Nanobody design against a bacterial SCP2 domain

The target is a bacterial SCP2 domain-containing protein, or possibly one domain of it. The site is a largely helical surface with neighbouring strands, offering both nonpolar and charged side chains. Everything said here about structures and binding comes from computational prediction, not measurement.

Target sequence: MKLSFLLFVLFLKLSRAARTHTAFKNYIGTVQLRILIKTADNRWGRVFIFDQGRVLSKSGADHPFDAALVWSDPNTAFKVMLAGTDEATFAAAAGGKVKVEGMAYYIQWFNDAVKLIM

Starting nanobody: QVQLVESGGGLVQAGGSLRLSCAASGSVSSINIVGWYRQAPGKERELVAAINLISGRTYYADSVKGRFTISRDNAKNTVYLQMNSLKPEDTAVYYCAAMLRGSIEIYWGQGTQVTVSS

Numbering runs sequentially along each chain, not by an antibody scheme. Replacements are always in the nanobody, and each candidate is built on the working design, meaning the best so far.

The first candidate changes Val34 to Ile in CDR1 and Ile106 to Val in CDR3. Val34 grazes target Phe90, while Ile106 lies against Phe90, Ala93 and Ala94. When the pair is introduced, the predicted complex is about as tight as before, so the working design stays. Ile34 makes no lasting contact and Val106 keeps only the two alanines, suggesting that the lost Phe90 contacts contribute little.

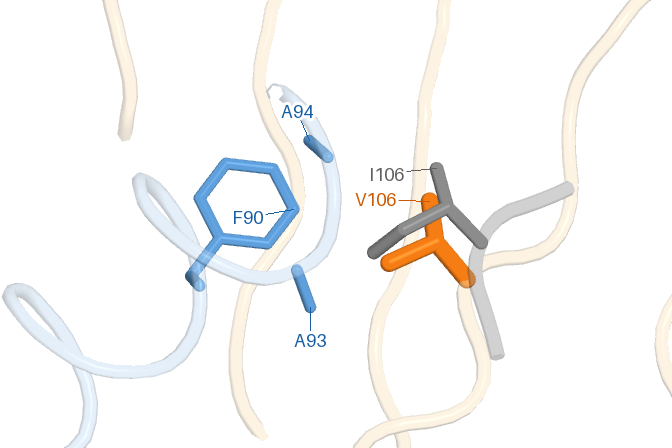
Ile106 to Val beside target Phe90, Ala93 and Ala94, with the old side chain gray, the new one orange and target residues blue. Only one of the repeated predictions is pictured each time, with dashes for its possible hydrogen bonds; only those that persist from model to model count as bonds in the text.

Next come Asn32 to His in CDR1, with Ala97 to Ser, Ser103 to Ala and Ile106 to Leu in CDR3. Asn32 hydrogen-bonds to target Asp86, Ala97 and Ile106 both meet Phe90, and Ser103 has no regular partner. This variant is predicted to perform far worse than the working design. No reliable placement emerges, so the four replacements cannot be judged individually.

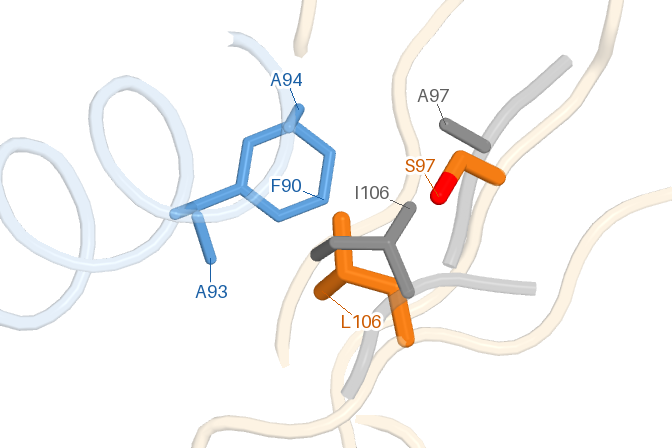
Ile106 to Leu and Ala97 to Ser near target Phe90, Ala93 and Ala94.

Gly35 to Tyr alters a CDR1 residue that just brushes target Phe90. The predicted call is far worse, and the binding arrangement becomes uncertain. Glycine probably leaves room for the target's ring, room that a tyrosine would fill.

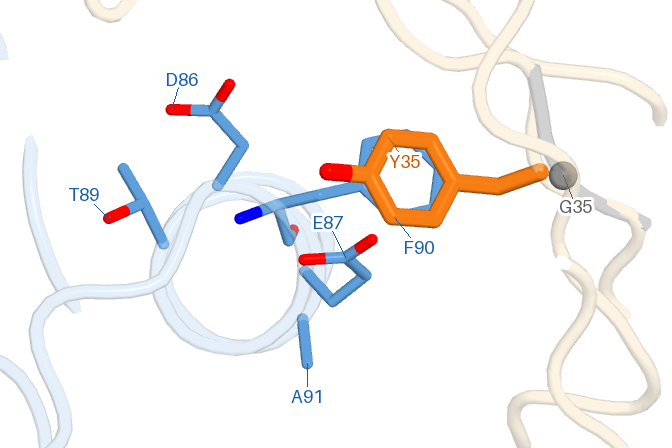
Gly35 to Tyr, overlaid on the earlier pose, near target Asp86, Glu87, Thr89, Phe90 and Ala91.

Gly102 to Ser changes a CDR3 residue whose backbone hydrogen-bonds to target Asn111. Against the working design, it likely wins on binding and is carried forward. Serine keeps that bond and adds others to target Asp112 and Lys115. A small hydroxyl seems well suited to this polar stretch.

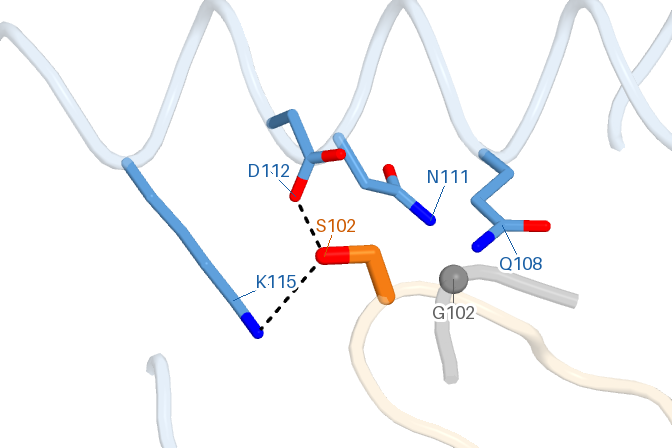
Gly102 to Ser with target Gln108, Asn111, Asp112 and Lys115.

Another candidate combines Ala97 to Ser, Ser102 to His, Ile104 to Lys and Ile106 to Leu. Positions 97 and 106 flank target Phe90, Ser102 holds the bonds just described, and Ile104 rests on target Leu69, Val98, Lys99 and Val100. The complex is predicted to be much weaker, with no dependable geometry. Putting a charge on that mostly greasy strand patch is one plausible cause among several.

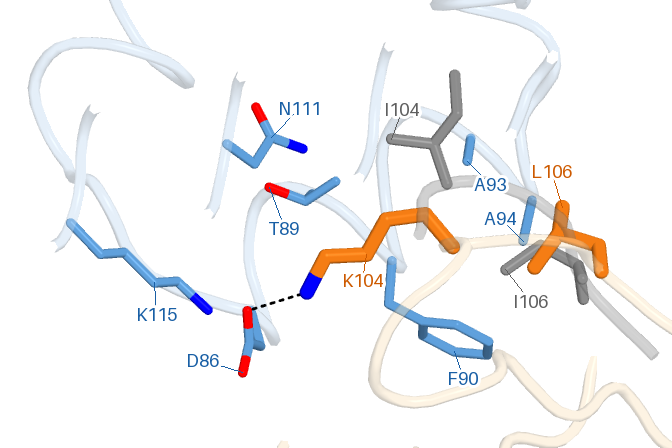
Ile104 to Lys and Ile106 to Leu, with target residues including Thr89, Phe90, Ala93 and Ala94.

Ile33 to Thr in CDR1 comes with Arg101 to Pro in CDR3. Ile33 contacts target Asp86, Glu87 and Phe90, and Arg101 sits near the similarly charged Lys115. The variant performs far worse in the prediction. Thr33 retains only Phe90, Pro101 has no stable partner, and Ser102 loses its bonds to Asp112 and Lys115, although nanobody Ala50 now reaches Phe90. Proline may distort the loop, but the threonine could also be responsible.

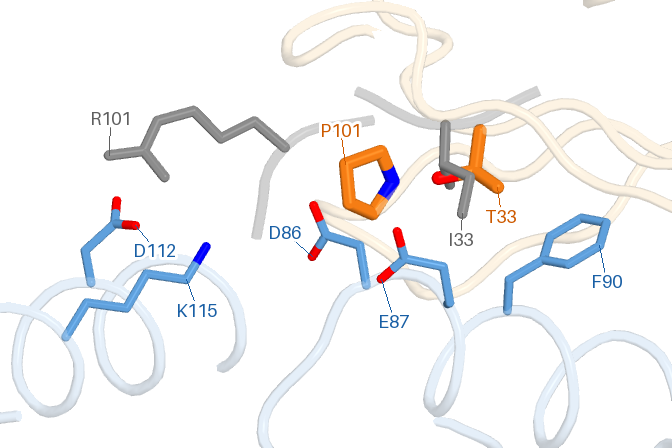
Ile33 to Thr and Arg101 to Pro with target Asp86, Glu87, Phe90, Asp112 and Lys115.

Asn52 to Asp changes a CDR2 residue that hydrogen-bonds to target Glu87. The computed call is worse. Aspartate has nearly the same shape, but it puts a negative charge beside Asp86 and Glu87, probably trading a hydrogen bond for repulsion.

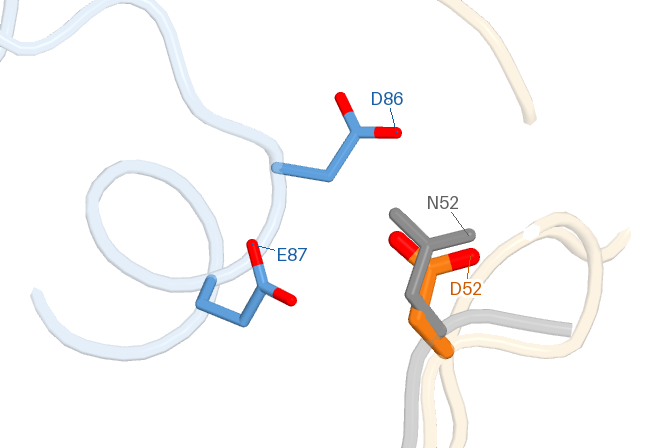
Asn52 to Asp beside target Asp86 and Glu87.

The following candidate carries Ile33 to His, Ala97 to Leu, Met99 to Leu and Ser102 to Phe. The first three all touch target Phe90, and Ser102 bonds to Asn111, Asp112 and Lys115. It likely loses on binding by a wide margin. The model cannot place it with confidence; three side chains grow, so crowding is a reasonable guess.

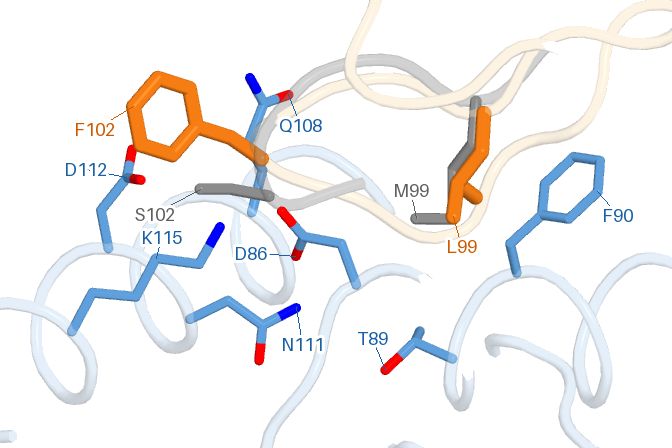
Ser102 to Phe and Met99 to Leu, overlaid on the earlier pose, with target residues including Phe90 and Asn111.

Now Met99 to Leu is paired with Ile104 to Val. Met99 lies against target Asp86, Thr89 and Phe90, and Ile104 covers the strand patch. With both introduced, the predicted complex is tighter, and this becomes the working design. Leu99 keeps Thr89 and Phe90, while Val104 meets Leu69, Thr89 and Val98. Compact hydrophobic side chains may seat more neatly, though neither replacement can take the credit alone.

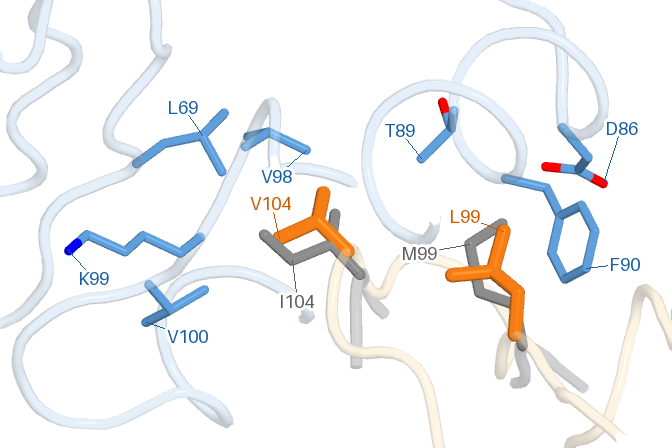
Ile104 to Val and Met99 to Leu with target residues including Leu69, Thr89, Phe90 and Val98.

Then come Asn32 to Ser, Ile33 to Val, Leu100 to Ile and Arg101 to Ser. Asn32 bonds to target Asp86, Ile33 touches Asp86, Glu87 and Phe90, Leu100 has no regular contact, and the Arg101 backbone now bonds to Gln108. This variant is predicted to perform better, and all four are kept. Ser32 only skims Asp86, Val33 gives up Glu87, Ile100 remains unengaged, and Ser101 hydrogen-bonds to Asp86. Ser102 exchanges its Asp112 and Lys115 bonds for a backbone-to-backbone bond with Gln108, while nanobody Ser103 and Glu105 reach target Ala104. CDR3 appears to settle differently, which may explain the gain.

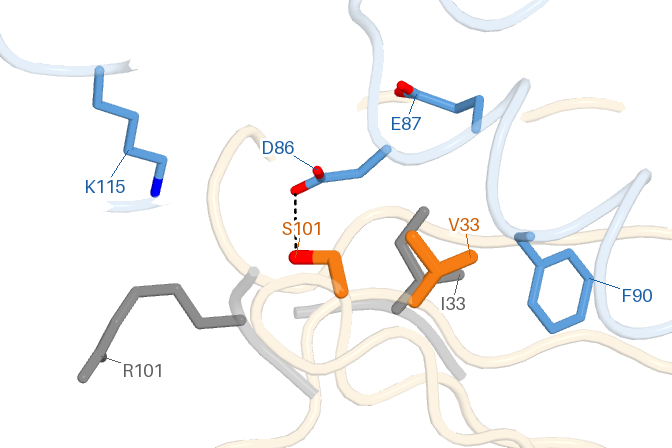
Ile33 to Val and Arg101 to Ser with target Asp86, Glu87, Phe90 and Lys115.

Ser55 to His in CDR2 accompanies Leu99 to Lys. Ser55 grazes target Glu87, and Leu99 rests on Thr89 and Phe90. The predicted call is worse. His55 finds no lasting partner, while Lys99 keeps both contacts and forms a salt bridge with Asp86. However, Ser101 shifts from Asp86 to Lys115, and Ser102 swaps its Gln108 backbone bond for Asp112 and Lys115. The salt bridge may come at the expense of a better loop arrangement.

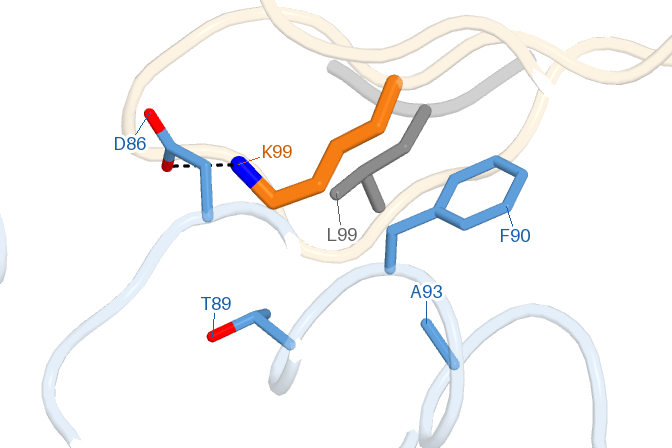
Leu99 to Lys with target Asp86, Thr89, Phe90 and Ala93.

Ser101 to Thr adds a methyl group to a residue that touches and hydrogen-bonds to target Asp86. Against the working design, it likely loses on binding. Threonine keeps both interactions, so the contacts do not explain the result.

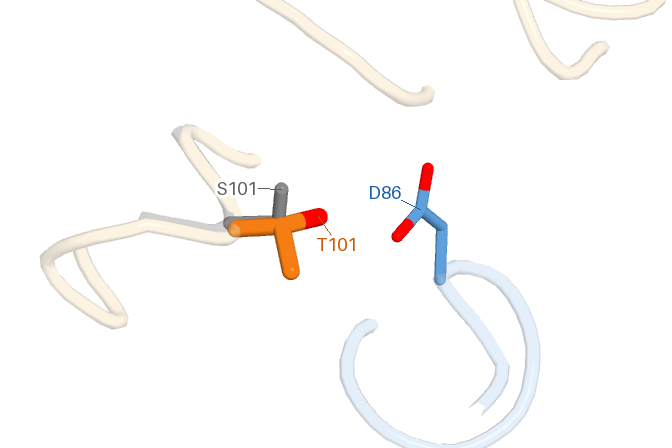
Ser101 to Thr beside target Asp86.

The next set is Gly35 to Glu, Leu99 to Ile, Ser102 to Gln and Val104 to Asn. Gly35 and Leu99 border target Phe90, Ser102 bonds to Gln108 and Asn111, and Val104 sits on Leu69 and Val98. The modelled complex is far weaker and has no trustworthy arrangement. Polar groups at positions 35 and 104 would face nonpolar surfaces, but no single cause is isolated.

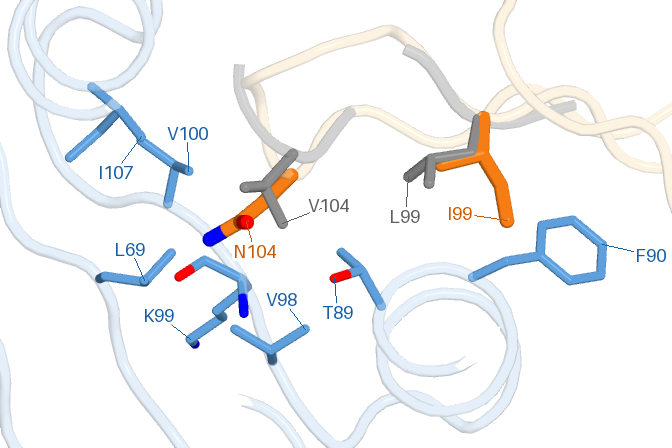
Val104 to Asn and Leu99 to Ile, overlaid on the earlier pose, with target residues including Leu69, Phe90 and Val98.

Ile54 to Asn in CDR2 is tried with Ser102 to Tyr. Ile54 brushes target Asp86, and Ser102 nestles against Gln108 while bonding to it and Asn111. The variant is predicted to perform much worse. Asn54 still brushes Asp86. Tyr102 keeps Asn111 and gains Lys115 but loses Gln108, while Ser101 leaves Asp86 and Ser103 leaves target Ala104. The ring may displace the loop, a cost that new contacts by Leu99 and Val104 apparently do not repay.

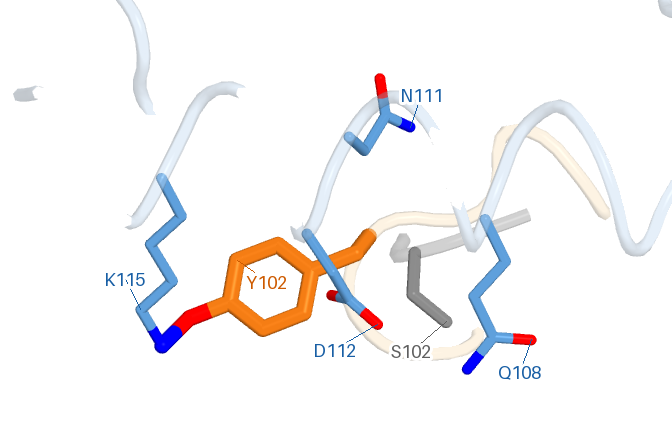
Ser102 to Tyr with target Gln108, Asn111, Asp112 and Lys115.

Ala97 to Gly and Ser103 to Ala trim residues that touch target Phe90 and Ala104, respectively. The computed call is worse. Gly97 hardly reaches Phe90, and Ala103 only skims Thr89 and Gln108. Framework Tyr37 also loses Phe90, and Ser102 loses its Gln108 backbone bond. Despite gains elsewhere, including a bond from Ser32 to Asp86, a looser fit around Phe90 may be part of the cost.

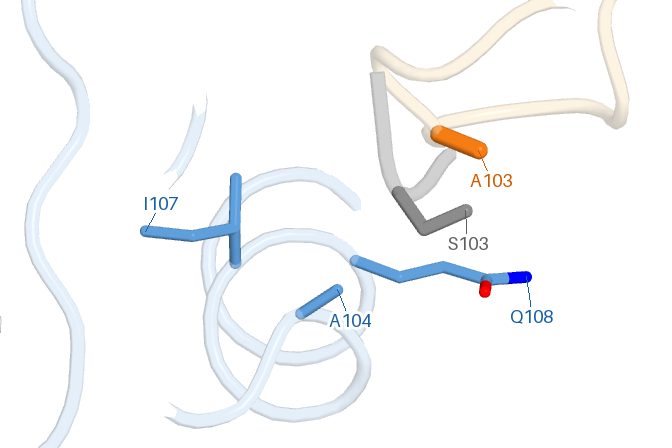
Ser103 to Ala near target Ala104, Ile107 and Gln108.

Ser32 to Tyr and Val104 to His replace a residue at the edge of target Asp86 and one resting on Leu69 and Val98. This candidate likely loses heavily on binding, and its position on the target is unresolved. Either ring could be too bulky, and histidine is rather polar for the strand patch.

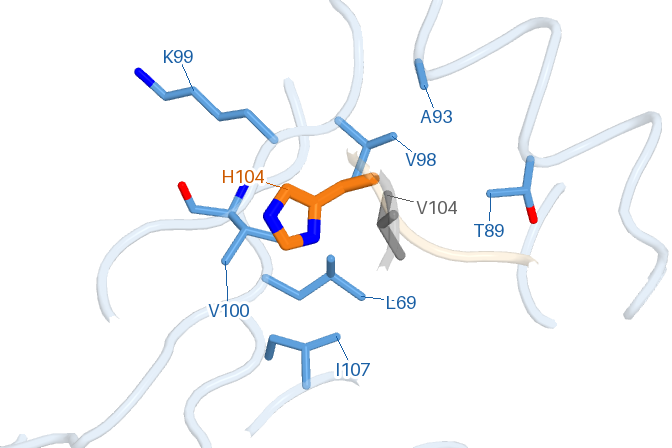
Val104 to His, overlaid on the earlier pose, with target residues including Leu69, Val98 and Val100.

Ala98 to Val comes with Leu99 to Ile. Ala98 makes glancing contact with target Phe90, and Leu99 lies against Thr89 and Phe90. With these introduced, the predicted complex is much weaker. Both positions keep their partners and Val104 even gains Thr89, so the contacts offer no explanation. Two adjacent beta-branched residues might strain the loop.

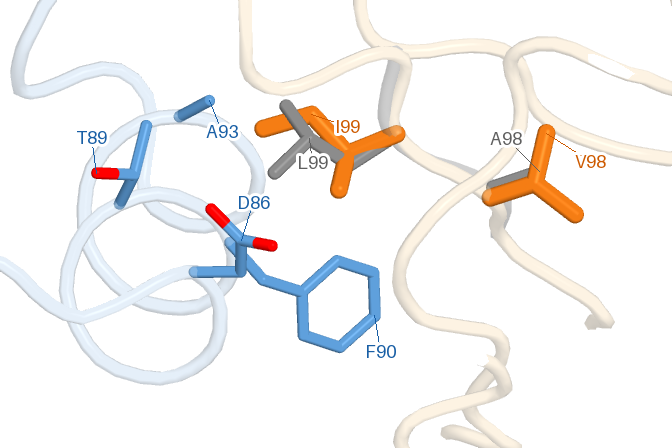
Leu99 to Ile and Ala98 to Val with target Asp86, Thr89, Phe90 and Ala93.

Ser102 to Gly removes the side chain from a residue engaging target Gln108 and Asn111. The variant is predicted to perform far worse. Glycine keeps only the Asn111 backbone bond. Ser101 moves from Asp86 to Lys115 and Ser103 loses target Ala104, although Ser32 and Leu99 pick up Asp86. Serine wins both direct comparisons with glycine while using different partners, so it may help by steadying the loop as well as by bonding.

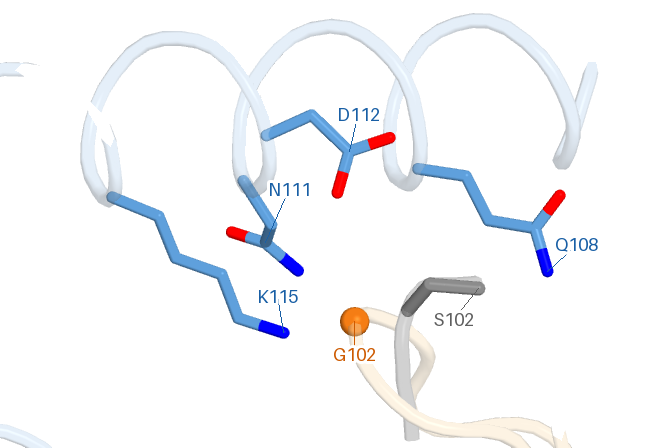
Ser102 to Gly with target Gln108, Asn111, Asp112 and Lys115.

The best design overall carries Asn32 to Ser, Ile33 to Val, Met99 to Leu, Leu100 to Ile, Arg101 to Ser, Gly102 to Ser and Ile104 to Val. It is predicted to bind far better than the starting nanobody, with a confidently modelled interface.

Final sequence: QVQLVESGGGLVQAGGSLRLSCAASGSVSSISVVGWYRQAPGKERELVAAINLISGRTYYADSVKGRFTISRDNAKNTVYLQMNSLKPEDTAVYYCAALISSSVEIYWGQGTQVTVSS

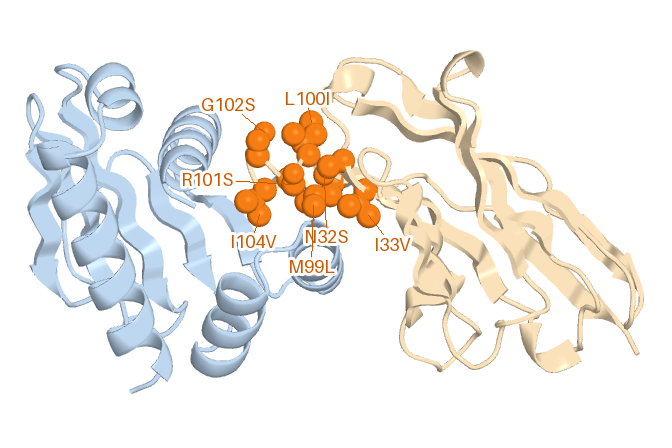
The final complex, with the target pale blue, the nanobody pale orange and side chains that differ from the start as orange spheres.

For this target, the predictions favor a close, mostly nonpolar enclosure of Phe90, supplied by nanobody Val33, Tyr37, Ala97, Leu99 and Ile106, with Gly35 leaving space. Tyr37, Ile106 and framework Trp108 also cover target Ala94. A compact hydrophobic residue at nanobody position 104 suits target Leu69 and Val98. Around the edge, small neutral polar residues fare best: Asn52 for target Glu87, Ser101 for Asp86, and Ser102 for Gln108 and Asn111.

The predictions argue against a large side chain at position 35, negative charge at 52, threonine at 101 and glycine at 102. Bulk at 102, polar groups at 104 and paired beta-branching at 98 and 99 also look unfavorable, though that evidence comes only from combined replacements.